Researcher: The target is a YCII-related domain-containing protein from Hyphomicrobiales: MITYFVVQSFTLGSRGAFIADDPVPATGAEHARRLAEKLAANKAGVIAFSRSGDQATGEFEDATVLFISGDLPTEVEEAIAA

The starting binder is a nanobody, numbered sequentially: QVQLQQSGGGLVQAGGSLRLSCAASGRTSGVYNVGWFRQAPGKEREFVGGIRLRSGSTTYADSVRGRFTISRDDAKATVYLQMNSLKPEDTAVYYCATRELDFTPGGIRFTPIWGQGTQVTVSS

A model of the two together, with the target as the first chain:
Amino acid sequence: MITYFVVQSFTLGSRGAFIADDPVPATGAEHARRLAEKLAANKAGVIAFSRSGDQATGEFEDATVLFISGDLPTEVEEAIAA
Amino acid sequence: QVQLQQSGGGLVQAGGSLRLSCAASGRTSGVYNVGWFRQAPGKEREFVGGIRLRSGSTTYADSVRGRFTISRDDAKATVYLQMNSLKPEDTAVYYCATRELDFTPGGIRFTPIWGQGTQVTVSS
Repeated sequence: MITYFVVQSFTLGSRGAFIADDPVPATGAEHARRLAEKLAANKAGVIAFSRSGDQATGEFEDATVLFISGDLPTEVEEAIAA
Repeated sequence: QVQLQQSGGGLVQAGGSLRLSCAASGRTSGVYNVGWFRQAPGKEREFVGGIRLRSGSTTYADSVRGRFTISRDDAKATVYLQMNSLKPEDTAVYYCATRELDFTPGGIRFTPIWGQGTQVTVSS
């Protein structure tokens, strides 16, 4: 059973298209939230998420949202609205 | 990875109707939006309409608004394009498409996936 933590931010382009920034891996949920909070001040949107799964089987759970700020691509908004 | 299989289409007289189908298979859990596009010979591919699968919200290009309707059948993982009051200028190859979404250790991945296309021909 492993869990990974990622912070993904987006910059808004000149015509409203989102540009995905390089993702930032984090060491835990608190670290991911703090990184996301710092990025939120200067980014169009930020999401911190984790996923847990079994490396032996390759089965992973749906992403868990840890932090959201700002605006995200539509597909991402639809994915987390559940 | 998700696959999009199209069906429907064909030849129809002006004023007629057709329904196109776009069936998703494989990793359908990463599909949240489906768009319809069309490309007439010698023209750029253009947006026709789209649907957000969780909310059911639809959008349409001005050229088809009021004539085309997008719907879905979640049990069949299928999206439909109902085309009414067809005109010769609707003649094109129609495509359904999505950006498959995945939450990875390397970030959120967006993968464009296209159906194979289906010909719609509207005779005058």

Modeller: All structures and outcomes here are computed predictions, not measurements.

Researcher: Do the binder substitutions G106->V and I108->N reduce binding?

Modeller: Yes, predicted binding falls sharply, and no reliable pose emerges. In CDR3, G106 only grazes target P23, while I108 lies against target Q8, F49 and V76 and makes a backbone hydrogen bond with Q8. Polar asparagine may suit that largely hydrophobic patch poorly, though valine could also strain the loop.

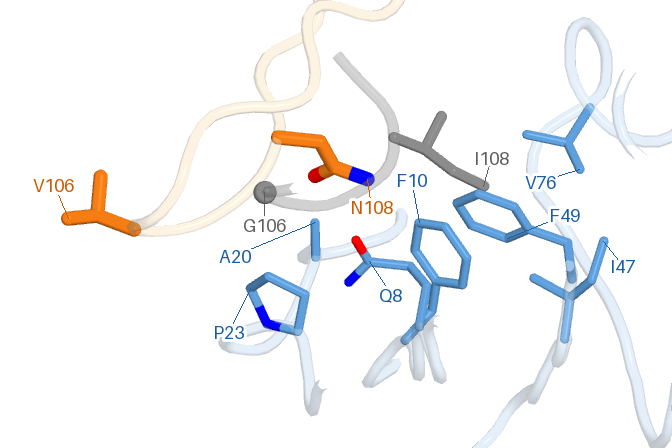
I108->N and G106->V overlaid on the earlier pose near target Q8, P23, F49 and V76, with old side chains gray, new ones orange and target residues blue. These views use one predicted model apiece and draw its polar contacts as dashes; only those that persist from model to model count as bonds in the text.

Researcher: Does the candidate with S55->N and T104->F enhance binding?

Modeller: No, predicted binding is lower. In CDR2, asparagine loses serine's faint touch on target E78, although binder R54 gains target A81. At CDR3 position 104, phenylalanine skims target Y4, V6 and F49 just as threonine does, so the extra bulk apparently buys nothing.

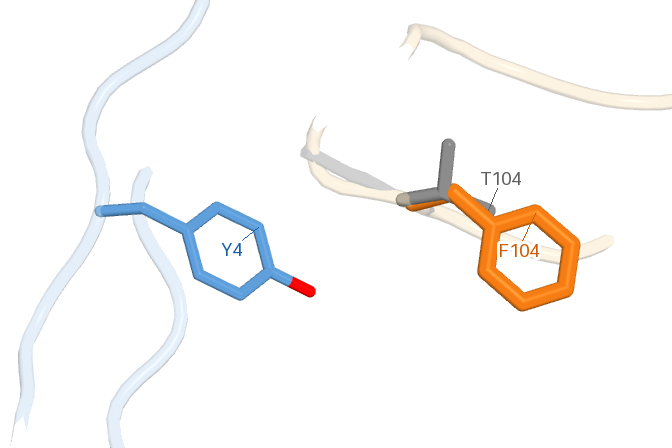
T104->F beside target Y4.

Researcher: Does the binder do better with R52->N and P105->G?

Modeller: No, it is predicted to do far worse. R52 in CDR2 rests on the target helix at T74 and E78, whereas asparagine hardly reaches E78. Glycine in CDR3 trades proline's packing against target Y4 for a backbone hydrogen bond. Binder R54 and R99 also lose helix contacts, suggesting a wider loosening.

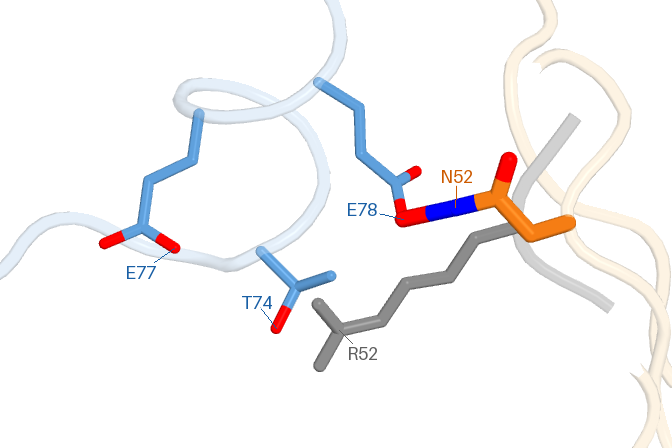
R52->N near target T74, E77 and E78.

Researcher: How would you characterise the impact of Y32->K and F110->T on the bound state?

Modeller: The modelled complex is strongly destabilised. Lysine keeps the CDR1 tyrosine's contacts with target E78 and A79. In CDR3, threonine gives up phenylalanine's packing against target F10, P73 and V76, and may be too small to cover them. Binder R52, R54 and R99 lose helix contacts too, despite gains at L101 and F103.

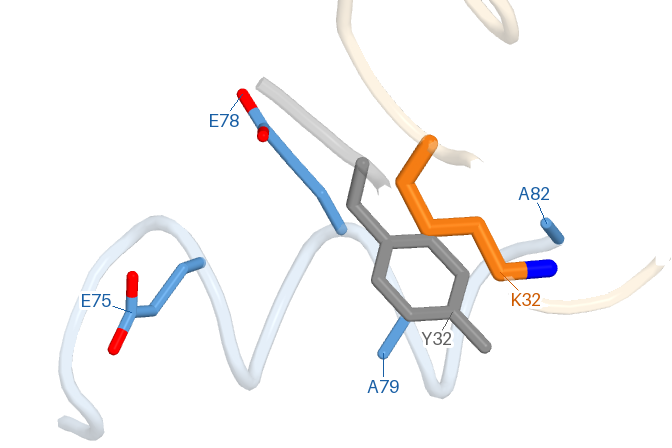
Y32->K near target E75, E78 and A79.

Researcher: Do F103->M and F110->L compromise binding relative to the reference, our best design so far?

Modeller: Yes, predicted binding weakens. In CDR3, methionine keeps target F49 and A63, exchanges A79 for I80 and loses the backbone hydrogen bond with R51. Leucine moves from target F10, P73 and V76 to E75, and binder R54 loses its hydrogen bond with target E78. Either substitution could be responsible.

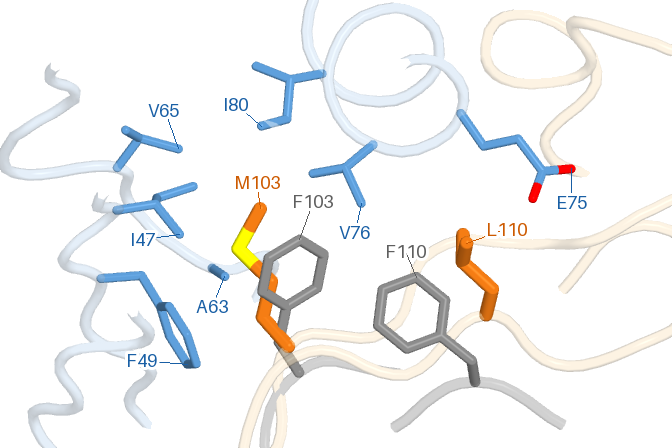
F103->M and F110->L among target F49, A63, E75, V76 and I80.

Researcher: Do Y32->N and L101->F reduce binding?

Modeller: Yes, severely in the prediction, which finds no dependable pose. Both original residues lie along the target helix, Y32 at E78 and A79, and CDR3's L101 at E75 and V76. Asparagine may cover too little of it, or phenylalanine may crowd it.

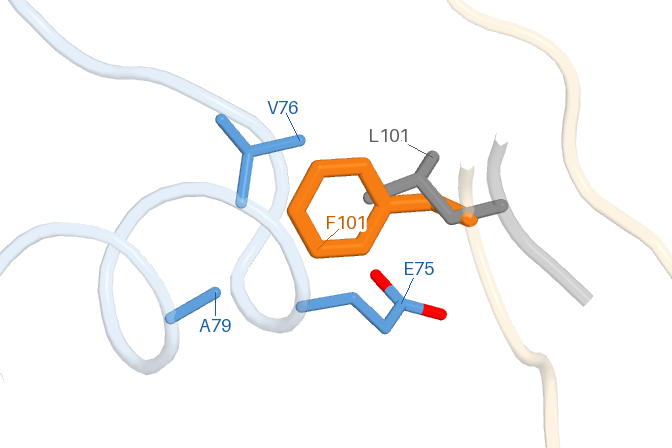
L101->F near target E75, V76 and A79.

Researcher: Does the candidate with L101->K and G107->L enhance binding?

Modeller: No, predicted binding is much poorer, with the placement uncertain. Lysine puts a charge where leucine meets target V76 as well as E75. G107 in CDR3 passes close to target V6, Q8, P23 and F49, perhaps leaving little room for a side chain.

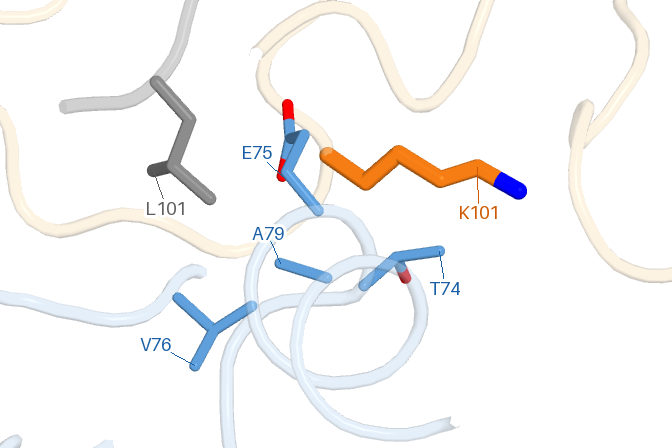
L101->K overlaid on the earlier pose near target E75, V76 and A79.

Researcher: Does the binder do better with R54->I and F103->L?

Modeller: No, far worse by prediction. Isoleucine in CDR2 still touches target E78 but loses the backbone hydrogen bond, and removes a positive charge near an acidic helix. Leucine keeps position 103's hydrogen bonds and its contacts with target F49 and A63, but misses A79. The aromatic ring may bridge strand and helix better.

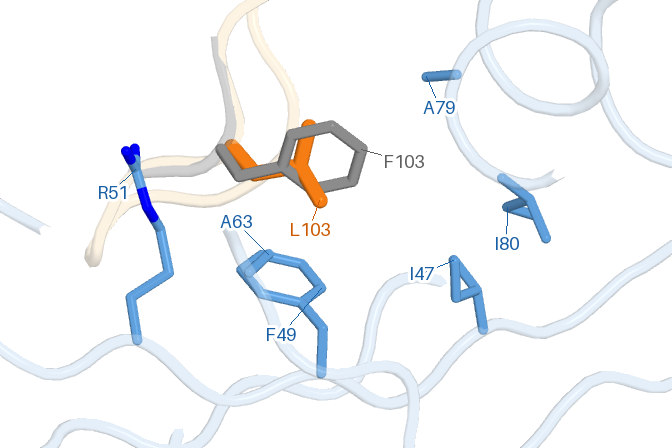
F103->L among target F49, R51, A63 and A79.

Researcher: What do T104->R and F110->D do to the bound state?

Modeller: They greatly destabilise the modelled complex, leaving no trustworthy pose. Aspartate brings a negative charge to the hydrophobic patch of target F10, P73 and V76, close to acidic E75, which is probably costly. Arginine may also be too large where T104 skims the target strands.

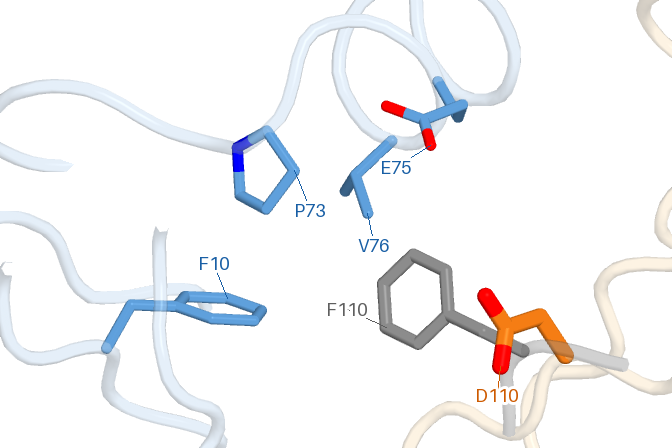
F110->D near target F10, P73, E75 and V76.

Researcher: Do R52->N and I108->F compromise binding relative to the reference?

Modeller: Yes, heavily in the prediction, and the binder has no convincing placement. Phenylalanine is hydrophobic like isoleucine, but its shape may not fit among target Q8, F49 and V76. R52->N already features in another poor candidate, so the blame stays uncertain.

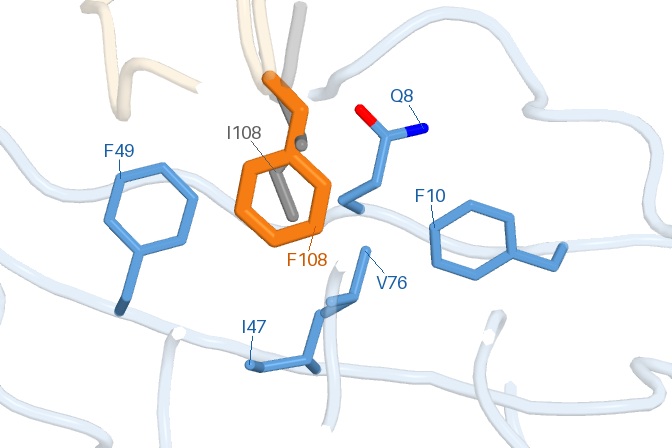
I108->F among target Q8, F10, F49 and V76.

Researcher: Do Y32->I and G107->S reduce binding?

Modeller: Yes, predicted binding drops steeply, without a credible pose. Isoleucine lacks the broad ring that lies over target E78 and A79, and even serine may crowd the glycine's place by the target strands. Neither explanation is tested alone.

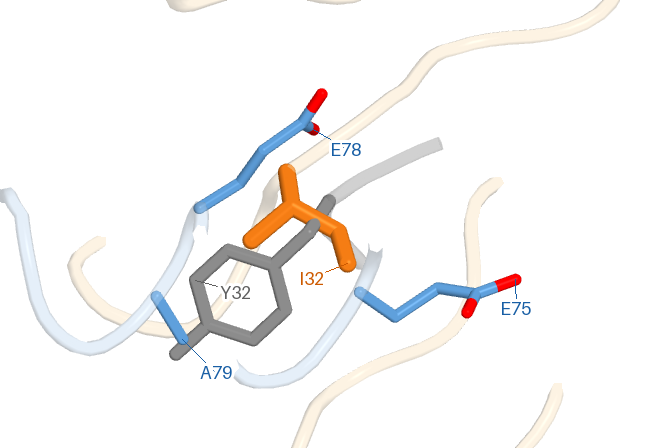
Y32->I near target E75, E78 and A79.

Researcher: Does the candidate with D102->E and G106->R enhance binding?

Modeller: Yes, it enhances predicted binding and becomes the reference. The contacts don't explain why. In CDR3, glutamate loses aspartate's salt bridge with target R51 and finds no lasting partner, while arginine only brushes target P23, as glycine does. That salt bridge appears dispensable.

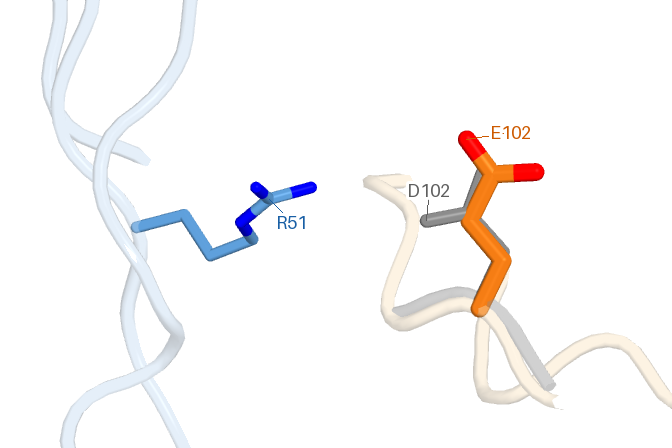
D102->E near target R51.

Researcher: Does the binder do better with Y32->A and R54->K?

Modeller: No, the prediction is much worse. Alanine meets target T74, E75 and E78 but leaves A79. Lysine keeps the charge and some hydrogen bonding to target E78, but loses arginine's additional bond to that residue's backbone. Binder N33, R52 and F110 also lose contacts, suggesting a shifted fit.

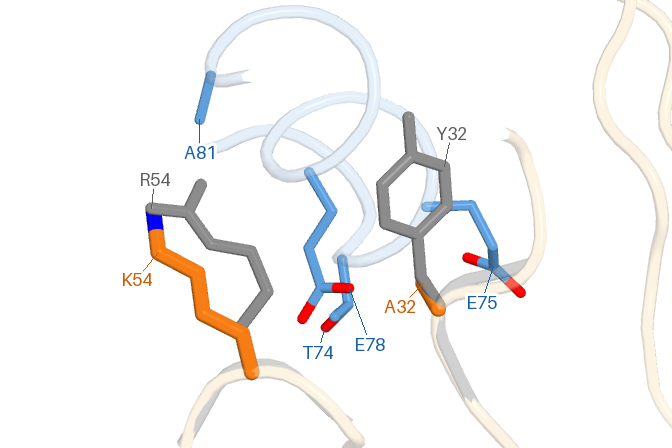
R54->K and Y32->A near target T74, E75 and E78, with the old binder overlaid on the new pose.

Researcher: How would you characterise the impact of T104->S and F110->L?

Modeller: The bound state is predicted to be stabilised, and both carry forward. Serine skims the same target strand residues as threonine. Leucine keeps target P73 and E75 but releases F10 and V76, while binder Y32 gains target E75. F110->L fares worse alongside F103->M in the starting design, so its value may depend on context, or serine may supply the gain.

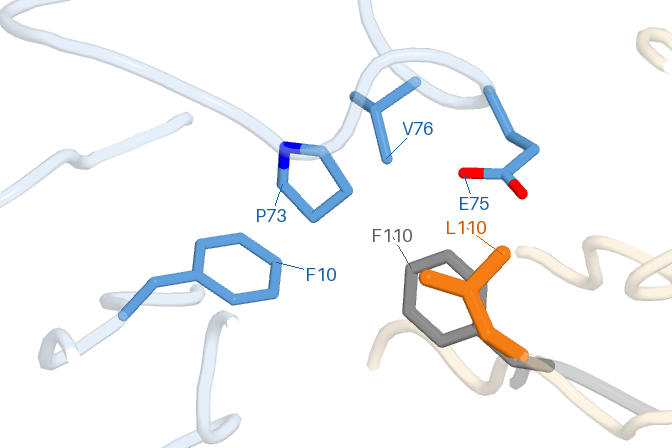
F110->L near target F10, P73, E75 and V76.

Researcher: Do N33->K and R52->T compromise binding relative to the reference?

Modeller: No, they are a predicted improvement and make the new reference. N33 in CDR1 scarcely reaches the helix, whereas lysine lies against target T74 and E75 and forms a salt bridge with E75. Threonine gives up target T74 but keeps E78, and binder S55 gains hydrogen bonds with E78. Plausibly, the shorter residue makes room for a better-placed positive charge.

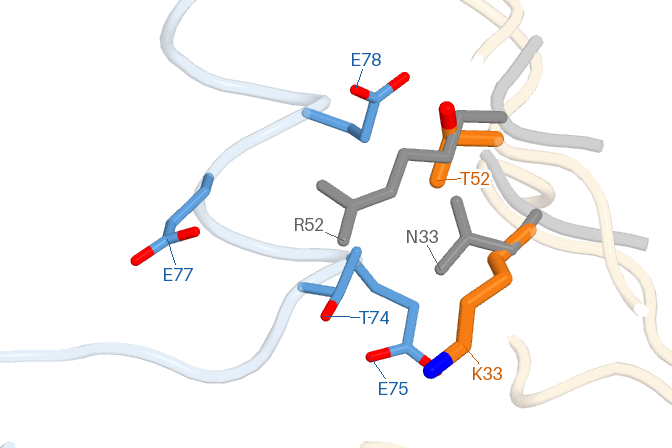
N33->K and R52->T near target T74, E75 and E78.

Researcher: Do L53->Y and R99->V reduce binding?

Modeller: Yes, by a large predicted margin. Tyrosine in CDR2 stays as marginal to target E78 as leucine. Valine in CDR3 still touches target E75 but cannot keep arginine's salt bridge, the likelier cause. Binder Y32, K33 and S55 each lose a helix contact as well.

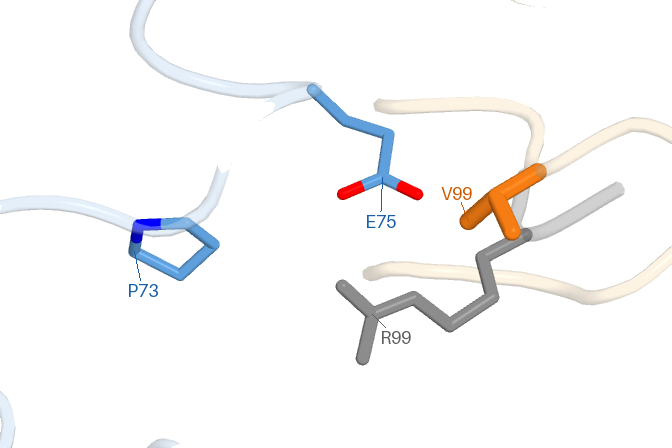
R99->V near target P73 and E75.

Researcher: Does the candidate with L53->I and P105->R enhance binding?

Modeller: No, predicted binding is about the same, so the reference stands. Isoleucine remains peripheral to target E78. Arginine keeps proline's contact with target Y4 and adds a backbone hydrogen bond, and binder I108 gains target F10. These extra contacts bring no clear benefit.

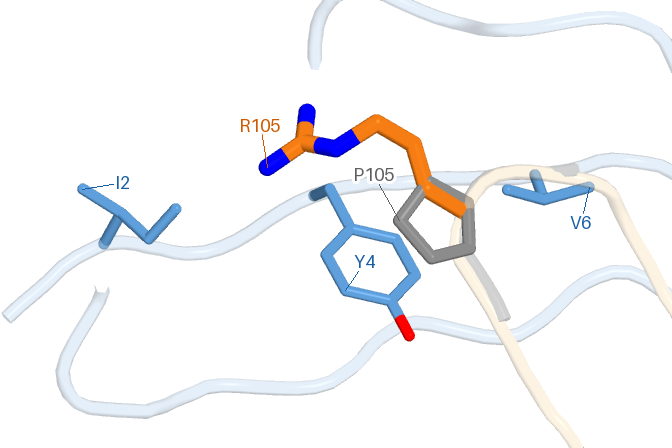
P105->R near target I2, Y4 and V6.

Researcher: Does the binder do better with Y32->V and P105->I?

Modeller: No, it is predicted to bind far worse. Isoleucine contacts target Y4 much as arginine does, which casts suspicion on valine. That smaller side chain keeps target E75 and E78 but loses A79. Binder K33 loses its salt bridge, T52 loses target E78, and R54 trades its backbone hydrogen bond with E78 for a salt bridge.

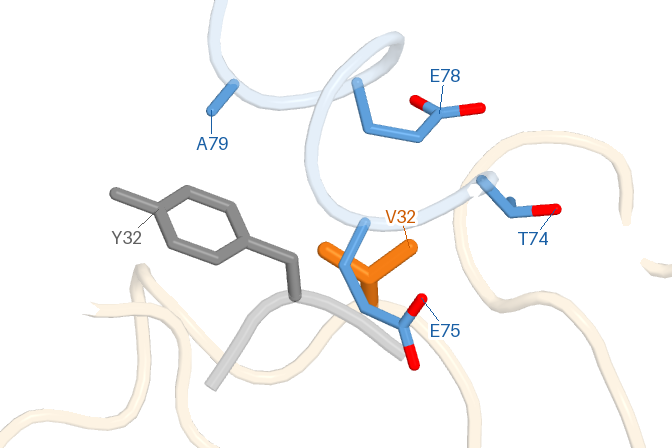
Y32->V near target T74, E75, E78 and A79.

Researcher: Which design comes out best, and what does this target want?

Modeller: The best carries N33->K, R52->T, D102->E, T104->S, G106->R and F110->L. It has a confidently modelled interface and far better predicted binding than the start: QVQLQQSGGGLVQAGGSLRLSCAASGRTSGVYKVGWFRQAPGKEREFVGGITLRSGSTTYADSVRGRFTISRDDAKATVYLQMNSLKPEDTAVYYCATRELEFSPRGIRLTPIWGQGTQVTVSS

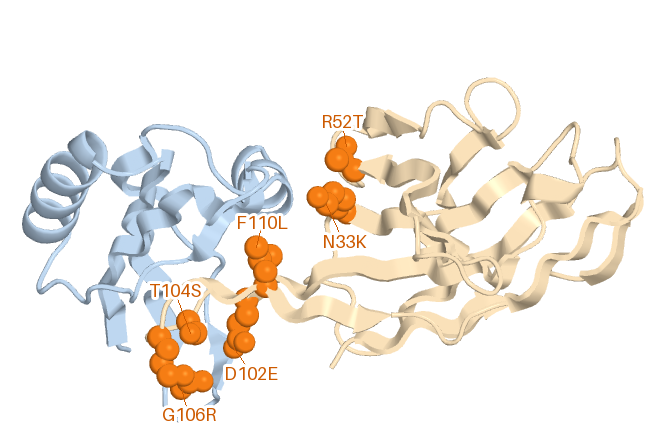
The whole final complex, with the target pale blue, the binder pale orange and side chains that differ from the start as orange spheres.

The predictions favour positive charge and hydrogen bonding along the target's acidic helix. Binder K33 and R99 pair with target E75, while binder R54 and S55 hydrogen-bond with target E78, next to a compact T52. They also favour the broad ring of binder Y32 over that helix, since every candidate replacing it fares much worse.

CDR3 supplies the hydrophobic fit: F103 against target F49, A63 and A79, L101 against E75 and V76, I108 against Q8, F49 and V76, and leucine or phenylalanine at 110 beside P73. Binder positions 53, 102, 105 and 106 tolerate some change.

Because substitutions come in pairs, individual effects remain inferences. Still, the predictions favour avoiding polar or bulkier replacements at binder 101 and 108, small polar or acidic residues at 110, bulk at 104, any side chain at 107, and loss of the arginines at 54 and 99.